User: What is the target, and where does the binder sit on it?

Advisor: It is a DUF4397 domain-containing protein from Lachnospiraceae, possibly just one domain of it. The site spans several strands and their neighboring loops.

User: Here is the target sequence: MYPVWGAGGLTSLPTDDTITLQPGYVYAVSYVFLATPEPGNYFQILPFMNGTPRLLYSFTGNAANGRNAAASAFFLTNEALYEPVDLSFSLTYPDTVRNIDISGAVSIYPAAIAVSEEFF

And here is the starting minibinder, of 89 residues: SIEIDVDLDADLDLDYEVLVKQYGNDYLINVVVKDEDGNLKLLVTIYVYEEDGKQKLNVRTMKALADALGIEEVEVELKGDNKVEIKIR

In silico complex, binder last:
Amino acid sequence: MYPVWGAGGLTSLPTDDTITLQPGYVYAVSYVFLATPEPGNYFQILPFMNGTPRLLYSFTGNAANGRNAAASAFFLTNEALYEPVDLSFSLTYPDTVRNIDISGAVSIYPAAIAVSEEFF
Amino acid sequence: SIEIDVDLDADLDLDYEVLVKQYGNDYLINVVVKDEDGNLKLLVTIYVYEEDGKQKLNVRTMKALADALGIEEVEVELKGDNKVEIKIR
């Protein structure tokens, strides 16, 4: 578990909600998170791999007051080619947000196997 | 603690704020801008971490917002241990 900027965290992810990517593959990762911050504000999704956030895959949603917004991404990662990768997600938002209702889904699958350059 | 110095181009009229979260020895630094209604928008995310005994950083600028605000470049440098300079031009 890692601290989130401001109050609260990602309520749909338990503290043990770490997904371990087994080594030997390029993985495709897709996420979508819907949130209703009160009052309206931005919110930021931070994917963490082995305890460090990957800012390239970090997207935001911007919600007007009383409305929801989505933050989503699709990306390929080769970080698990030779070692396991613990993947988790953090939600951050400014302290001016008093309440945030969030839900989401993450889909992960191996998209390619590791190959030596001699294979071709 | 981390020291953050923002060097803003005089031609830019930004109502900005720097928000920080510490993760162990690492720091997440978000530069946010306030719109006319007081709502915050994320402009820059910086993550300061250690690799092989040396501090390093990653930077992500929200390009669409930067373009809308007339920002041409965001440059971020470590100026020493736990000391970051952010240049917005």

How do they meet?

Advisor: The binder's Val32, Leu40 and Leu42 lie against target Tyr42, while its Asn30 and Thr45 hydrogen bond to target Gln44. Binder Tyr47 rests on target Leu55, and binder Arg60 bonds to the backbone of target Leu56 and Ser58. All structures and outcomes here are computed, not measured. Each round edits the template, meaning the best binder so far, and is compared with it.

User: In which direction does Lys21 to Ile push predicted binding?

Advisor: Nowhere; it stays about level, so the template stands. Lys21, on the binder's second strand, has no steady contact. Ile21 meets target Leu10, Thr11 and Ser12 in a shifted pose, but this new packing brings no evident benefit.

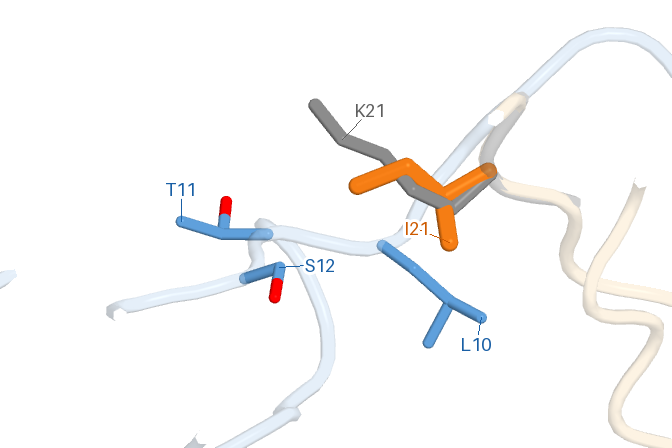
Lys21 to Ile near target Leu10, Thr11 and Ser12, with the old binder overlaid on the new pose, the old side chain gray, the new one orange and target residues blue. Throughout, dashed lines are the polar contacts of just the one model drawn; a bond that most other predictions lack is treated as absent in the text.

User: Would ordering Leu19 to Ser be expected to give me a better binder?

Advisor: No, a worse one is predicted. Leu19, also on the second strand, has no steady contact, and Ser19 only grazes target Tyr42 and Pro94. The pose shifts, parting binder Leu40 from target Pro94 and binder Leu42 from target Tyr42. Leucine may help position the binder indirectly.

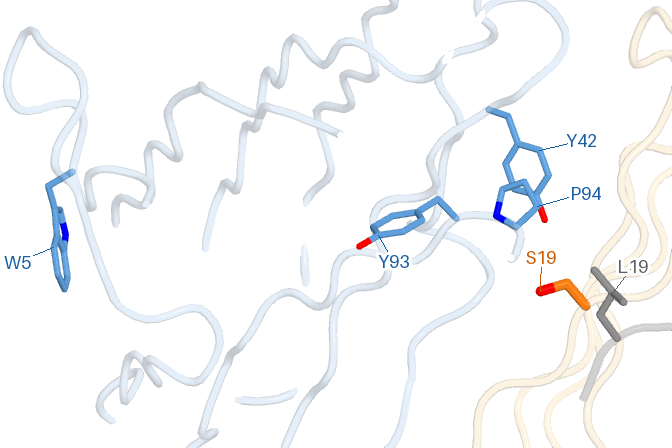
Leu19 to Ser, with target Tyr42, Tyr93 and Pro94.

User: Does modelled binding rise after Leu19 to Met together with Lys21 to Tyr?

Advisor: No, it falls steeply. Where neither original residue has a steady partner, Met19 lies against target Pro94, and Tyr21 hydrogen bonds to target Tyr42 and touches Thr92. These added contacts do not explain the fall.

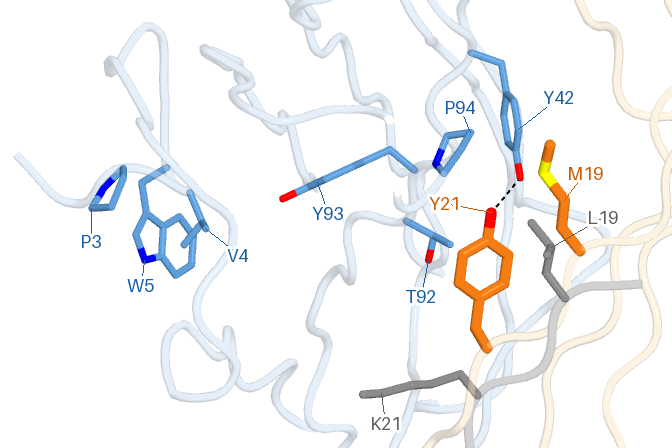
Leu19 to Met and Lys21 to Tyr, with target Tyr42, Thr92 and Pro94.

User: Can the Tyr47 to Arg variant out-bind the template in the predictions?

Advisor: No, it falls far short. Tyr47, on the fourth strand, covers target Leu55, whereas the arginine variant has no reliable placement. A flexible, charged side chain is probably a poor substitute for a ring against leucine.

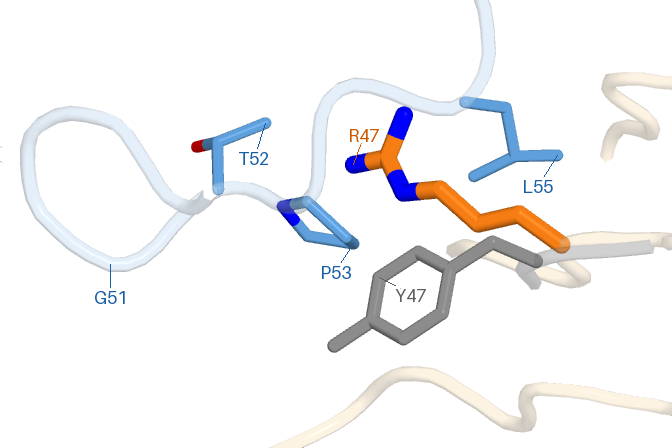
Tyr47 to Arg, with target Pro53 and Leu55.

User: What is the computed effect on affinity of Ile46 to Phe with Val59 to Glu?

Advisor: Predicted affinity decreases. The original residues, on the fourth and fifth strands, make no steady contact, and their replacements only brush target Leu55. The binder shifts, losing its Leu40 contact with target Pro94 and its Leu42 contact with target Tyr42. Either edit could be responsible.

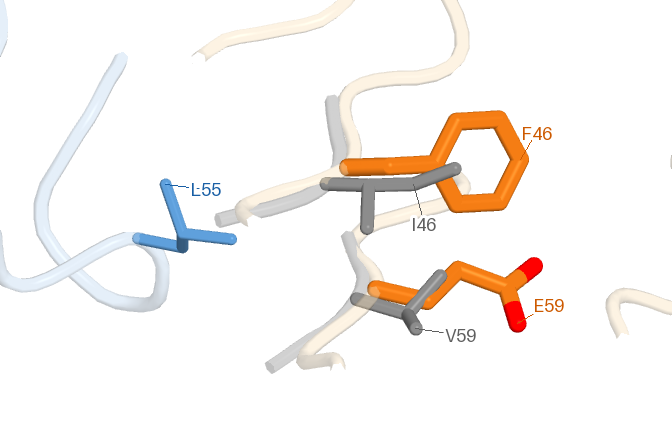
Ile46 to Phe and Val59 to Glu, with target Leu55.

User: Should Leu19 to Met with Lys21 to Phe bind worse than the template?

Advisor: Yes, far worse by prediction. Neither position has a steady contact beforehand, and the variant's pose is too uncertain to interpret. Both unfavorable pairs at these positions combine Met19 with a ring at 21, so the two effects cannot be separated.

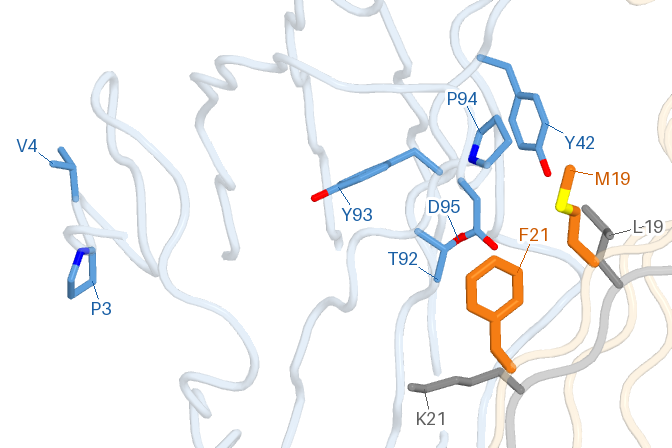
Leu19 to Met and Lys21 to Phe, with target Tyr42, Thr92 and Pro94.

User: Which way do Lys41 to Pro and Tyr47 to Phe together push predicted binding?

Advisor: Sharply downward. On the fourth strand, Lys41 lies against target Asn62, which Pro41 hardly reaches, and the ring at 47 moves from target Leu55 to Pro53. Binder Leu40 also leaves target Tyr42. Proline may distort the strand, though this pair cannot establish that.

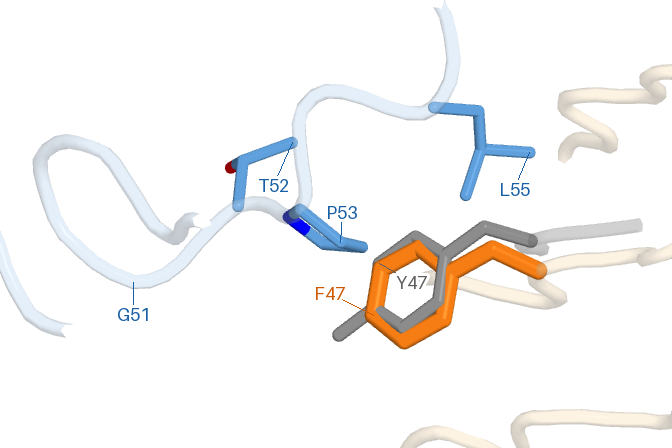
Tyr47 to Phe, with target Pro53 and Leu55.

User: Would Asn58 to Val be expected to give me a better binder?

Advisor: Yes, a better binder is predicted, and it becomes the template. Asn58, on the fifth strand, has no steady partner, while Val58 settles against target Leu56. Valine suits both a strand and a hydrophobic neighbor, which plausibly accounts for the gain.

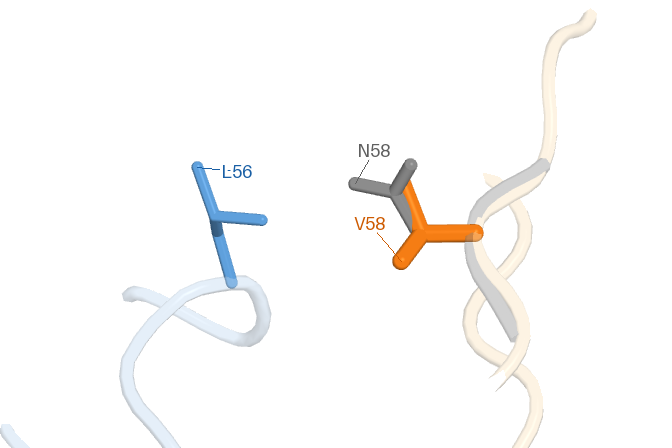
Asn58 to Val beside target Leu56, with the old binder overlaid on the new pose.

User: Does modelled binding rise after Leu19 to Glu with Val32 to Pro?

Advisor: No, it drops a long way. Leu19 now skims target Tyr42. Glu19 instead meets target Pro94 and bonds to the backbone of Asp95, bringing negative charges together. Pro32, on the third strand, keeps valine's contact with target Tyr42, but the pose shifts and binder Tyr23 leaves target Leu46, Pro53 and Leu55. Charge repulsion and strand distortion are both possible causes.

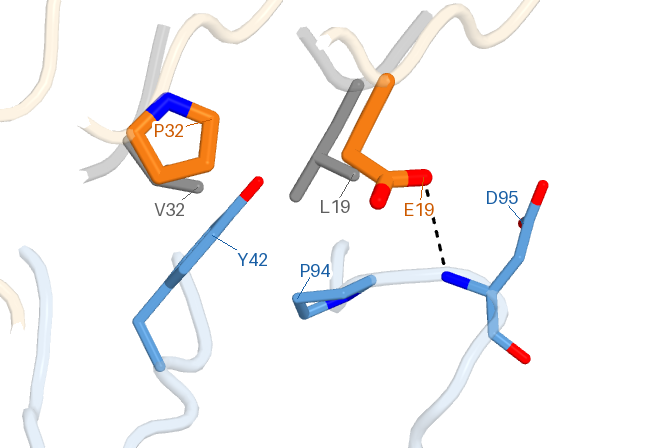
Leu19 to Glu and Val32 to Pro near target Tyr42, Pro94 and Asp95, with the old binder overlaid on the new pose.

User: Can Tyr47 to Phe with Leu57 to Ile out-bind the template?

Advisor: Yes, it is predicted to, and both edits carry forward. Tyr47 touches target Leu55 and Leu56, and Phe47 keeps these while adding Ser58. Position 57, on the fifth strand, has no steady contact either way. Binder Tyr49 also gains target Leu56, and binder Thr45 bonds to target Gln44. The tyrosine hydroxyl seems dispensable, but neither edit can be credited alone.

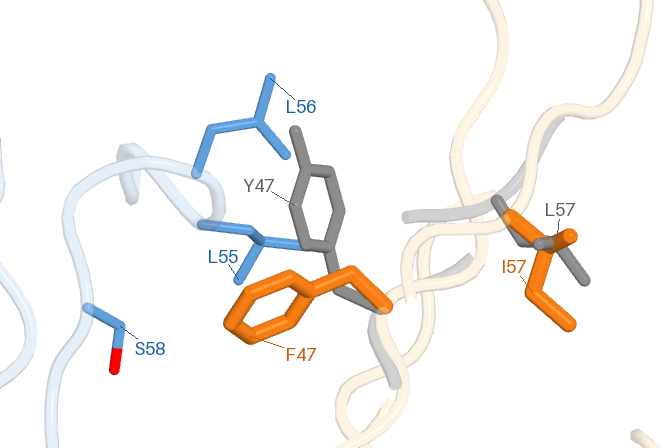
Tyr47 to Phe and Leu57 to Ile, with target Leu55, Leu56 and Ser58.

User: How do Tyr23 to Ser and Asn39 to Ser together affect computed affinity?

Advisor: It decreases greatly. Tyr23, on the second strand, covers target Leu46, Phe48, Pro53 and Leu55, while Asn39, on the fourth, fits against the target's loop from Pro39 to Asn41. Neither serine holds a steady contact, probably being too short. The pose shifts, and the backbone hydrogen bond between binder Leu40 and target Tyr42 disappears.

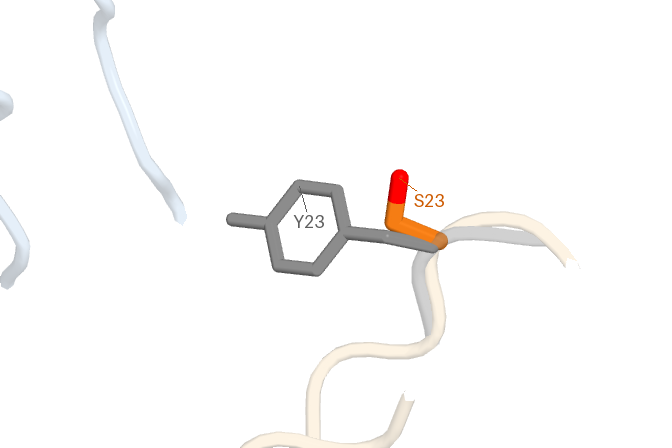
Tyr23 to Ser, with the old binder overlaid on the new pose and no target residue near enough to draw.

User: Should Leu19 to Glu alone bind worse than the template?

Advisor: Yes, the prediction is much worse. Leu19 only lightly touches target Tyr42, yet with glutamate no dependable pose emerges. This edit is therefore unfavorable even without Pro32. Repulsion from target Asp95 might contribute, but uncharged serine also does worse here, suggesting that leucine itself matters.

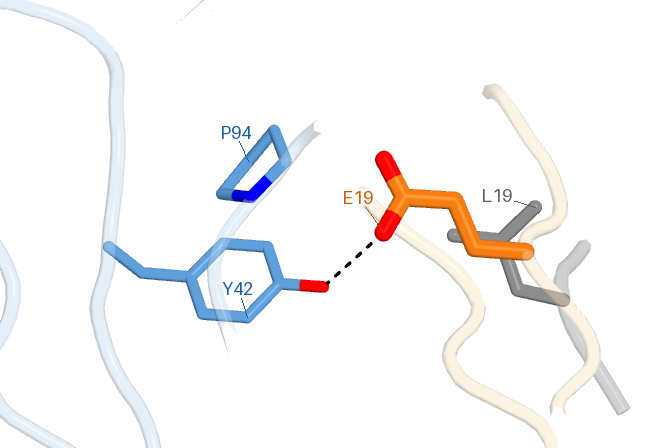
Leu19 to Glu, with target Tyr42 and Pro94.

User: In which direction do Leu40 to His and Arg60 to Val push predicted binding?

Advisor: Far downward. His40, on the fourth strand, retains leucine's backbone pairing with target Tyr42 but loses its packing against Tyr42 and Pro94 and its bond to Asn41. On the fifth strand, Arg60 bonds to the backbone of target Leu56 and Ser58 and lies along Phe59. Short, nonpolar Val60 does none of this. Either loss could be costly.

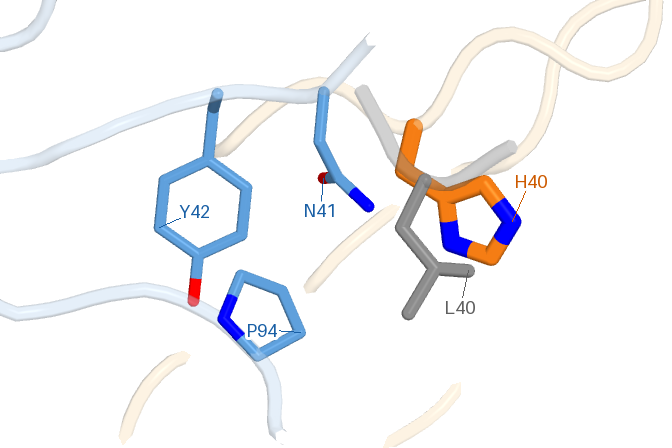
Leu40 to His, with target Asn41, Tyr42 and Pro94.

User: Would Asn30 to Gly with Leu42 to Pro be expected to give me a better binder?

Advisor: No, a much worse one is predicted. Asn30, on the third strand, bonds to target Gln44. Leu42, on the fourth, touches target Tyr42 and Thr60 and bonds through its backbone to Asn62. The variant cannot be placed with confidence. Glycine removes the side-chain amide and proline the backbone NH, and both tend to destabilize strands.

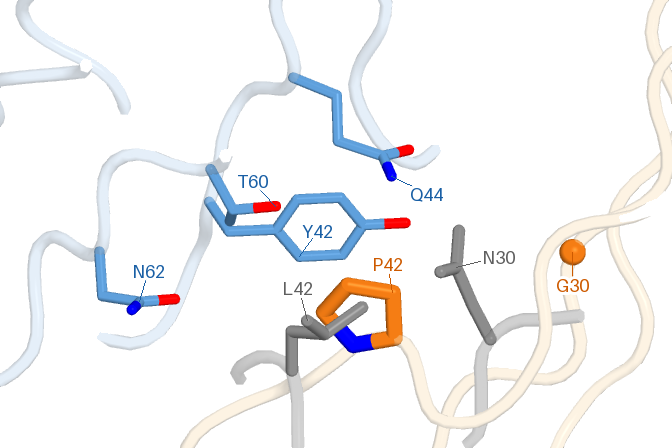
Asn30 to Gly and Leu42 to Pro, with target Tyr42, Gln44, Thr60 and Asn62.

User: Does modelled binding rise after Phe47 to Arg?

Advisor: No, it falls heavily. Phe47 sits against target Leu55, Leu56 and Ser58, and arginine again leaves the pose unresolved. With tyrosine and phenylalanine both accommodated, this mostly nonpolar patch appears to prefer an uncharged ring.

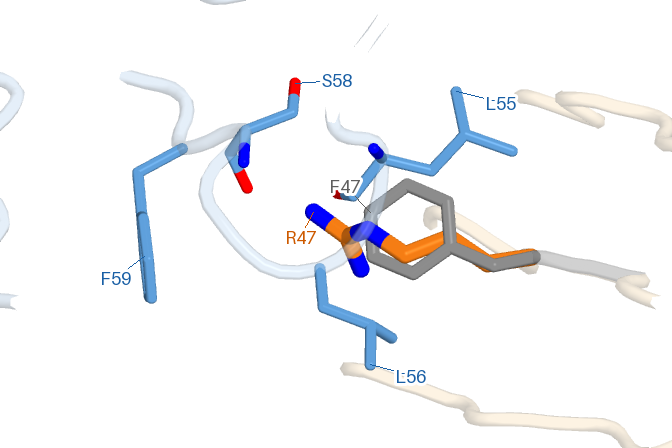
Phe47 to Arg near target Leu55, Leu56 and Ser58, with the variant overlaid on the earlier design's pose.

User: Can Asn39 to Val out-bind the template in the predictions?

Advisor: No, it falls well short. Asn39 nestles against target Pro39, Gly40 and Asn41, while Val39 just skims the latter two. Farther away, binder Tyr23 and Leu28 lose target Leu55, although other residues move onto it. Asparagine's shape and polar amide probably suit this loop better than a branched hydrocarbon.

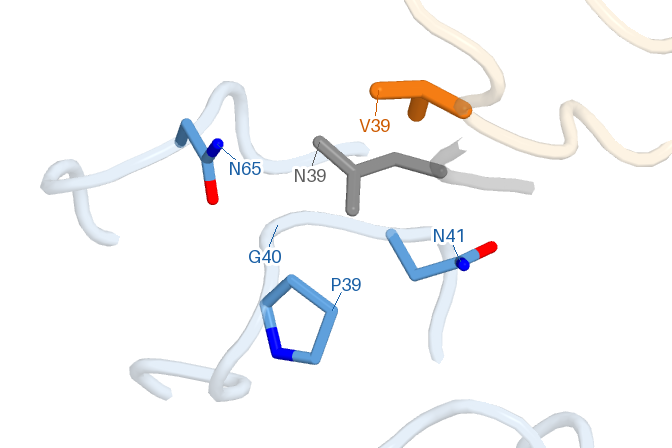
Asn39 to Val, with target Pro39, Gly40 and Asn41.

User: What is the computed effect on affinity of Val44 to Ser with Tyr49 to Trp?

Advisor: Predicted affinity increases, and both edits join the template. Both lie on the fourth strand, where position 44 has no steady contact before or after. Trp49, like tyrosine, rests on target Leu56, which binder Val58 now leaves. Binder Asn39 gains a hydrogen bond to target Asn41, and binder Lys41 gains packing there. The larger ring may cover the leucine better, but its effect is not isolated.

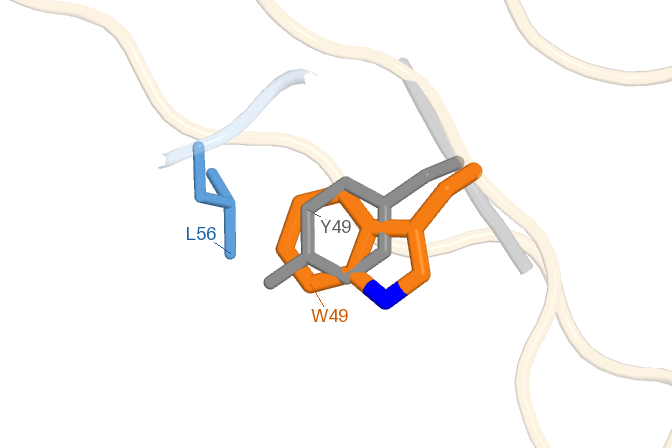
Tyr49 to Trp, with target Leu56.

User: Should Lys41 to Pro alone bind worse than the template?

Advisor: Yes, it is predicted to be far worse. Lys41 bonds to the backbone of target Gly40 and lies against Asn41 and Asn62. Pro41 loses that bond and scarcely meets either asparagine, while binder Asn39 also lets go of target Asn41. This suggests proline could explain the earlier drop when paired with Phe47.

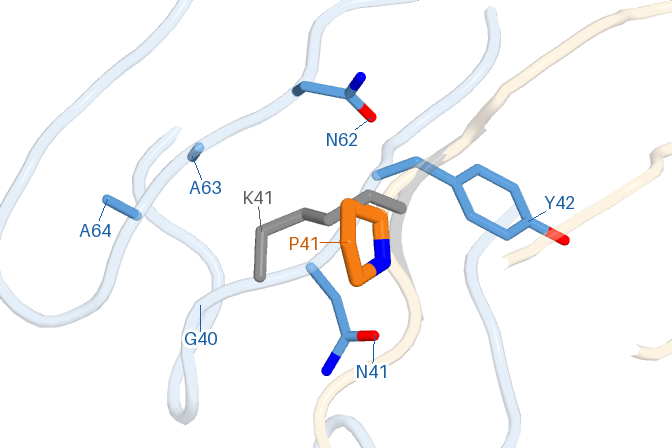
Lys41 to Pro, with target Gly40, Asn41 and Asn62.

User: Which design comes out best overall?

Advisor: The one carrying Val44 to Ser, Tyr47 to Phe, Tyr49 to Trp, Leu57 to Ile and Asn58 to Val. It is predicted to bind far better than the start, with a confidently modelled interface.

Its sequence is: SIEIDVDLDADLDLDYEVLVKQYGNDYLINVVVKDEDGNLKLLSTIFVWEEDGKQKIVVRTMKALADALGIEEVEVELKGDNKVEIKIR

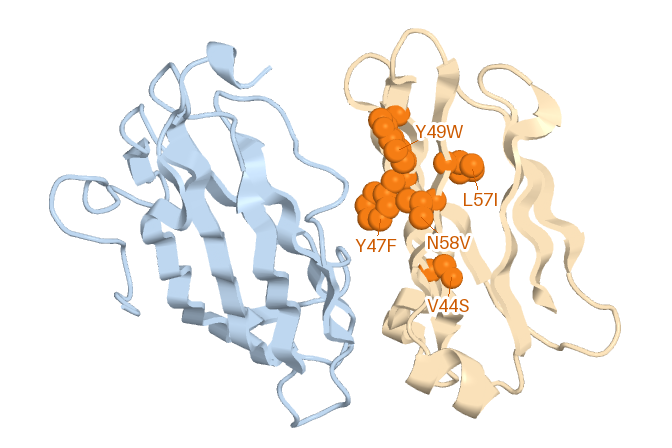
The final complex, with the target pale blue, the binder pale orange and side chains that differ from the start as orange spheres.

User: So what does this target want from a binder?

Advisor: The predictions favor hydrophobic cover for two areas. Around target Leu55 and Leu56, the binder supplies rings at 23, 47 and 49, plus Leu28, and valine does better than asparagine at 58. Around target Tyr42, it supplies the aliphatic Val32, Leu40 and Leu42.

Polar contacts complete the modelled fit. Binder Asn39 and Lys41 hold the target's loop from Pro39 to Asn41, beside backbone bonds from binder positions 40 and 42. Binder Asn30 and Thr45 bond to target Gln44, and binder Arg60 reaches the backbone of target Leu56 and Ser58.

The predictions also favor keeping leucine at binder position 19, despite its minimal contact. They argue against serine or glutamate there, valine at 39, proline at 41 and arginine at 47. On evidence from paired edits only, they also discourage other prolines in the contacting strands and short side chains at 23 or 60.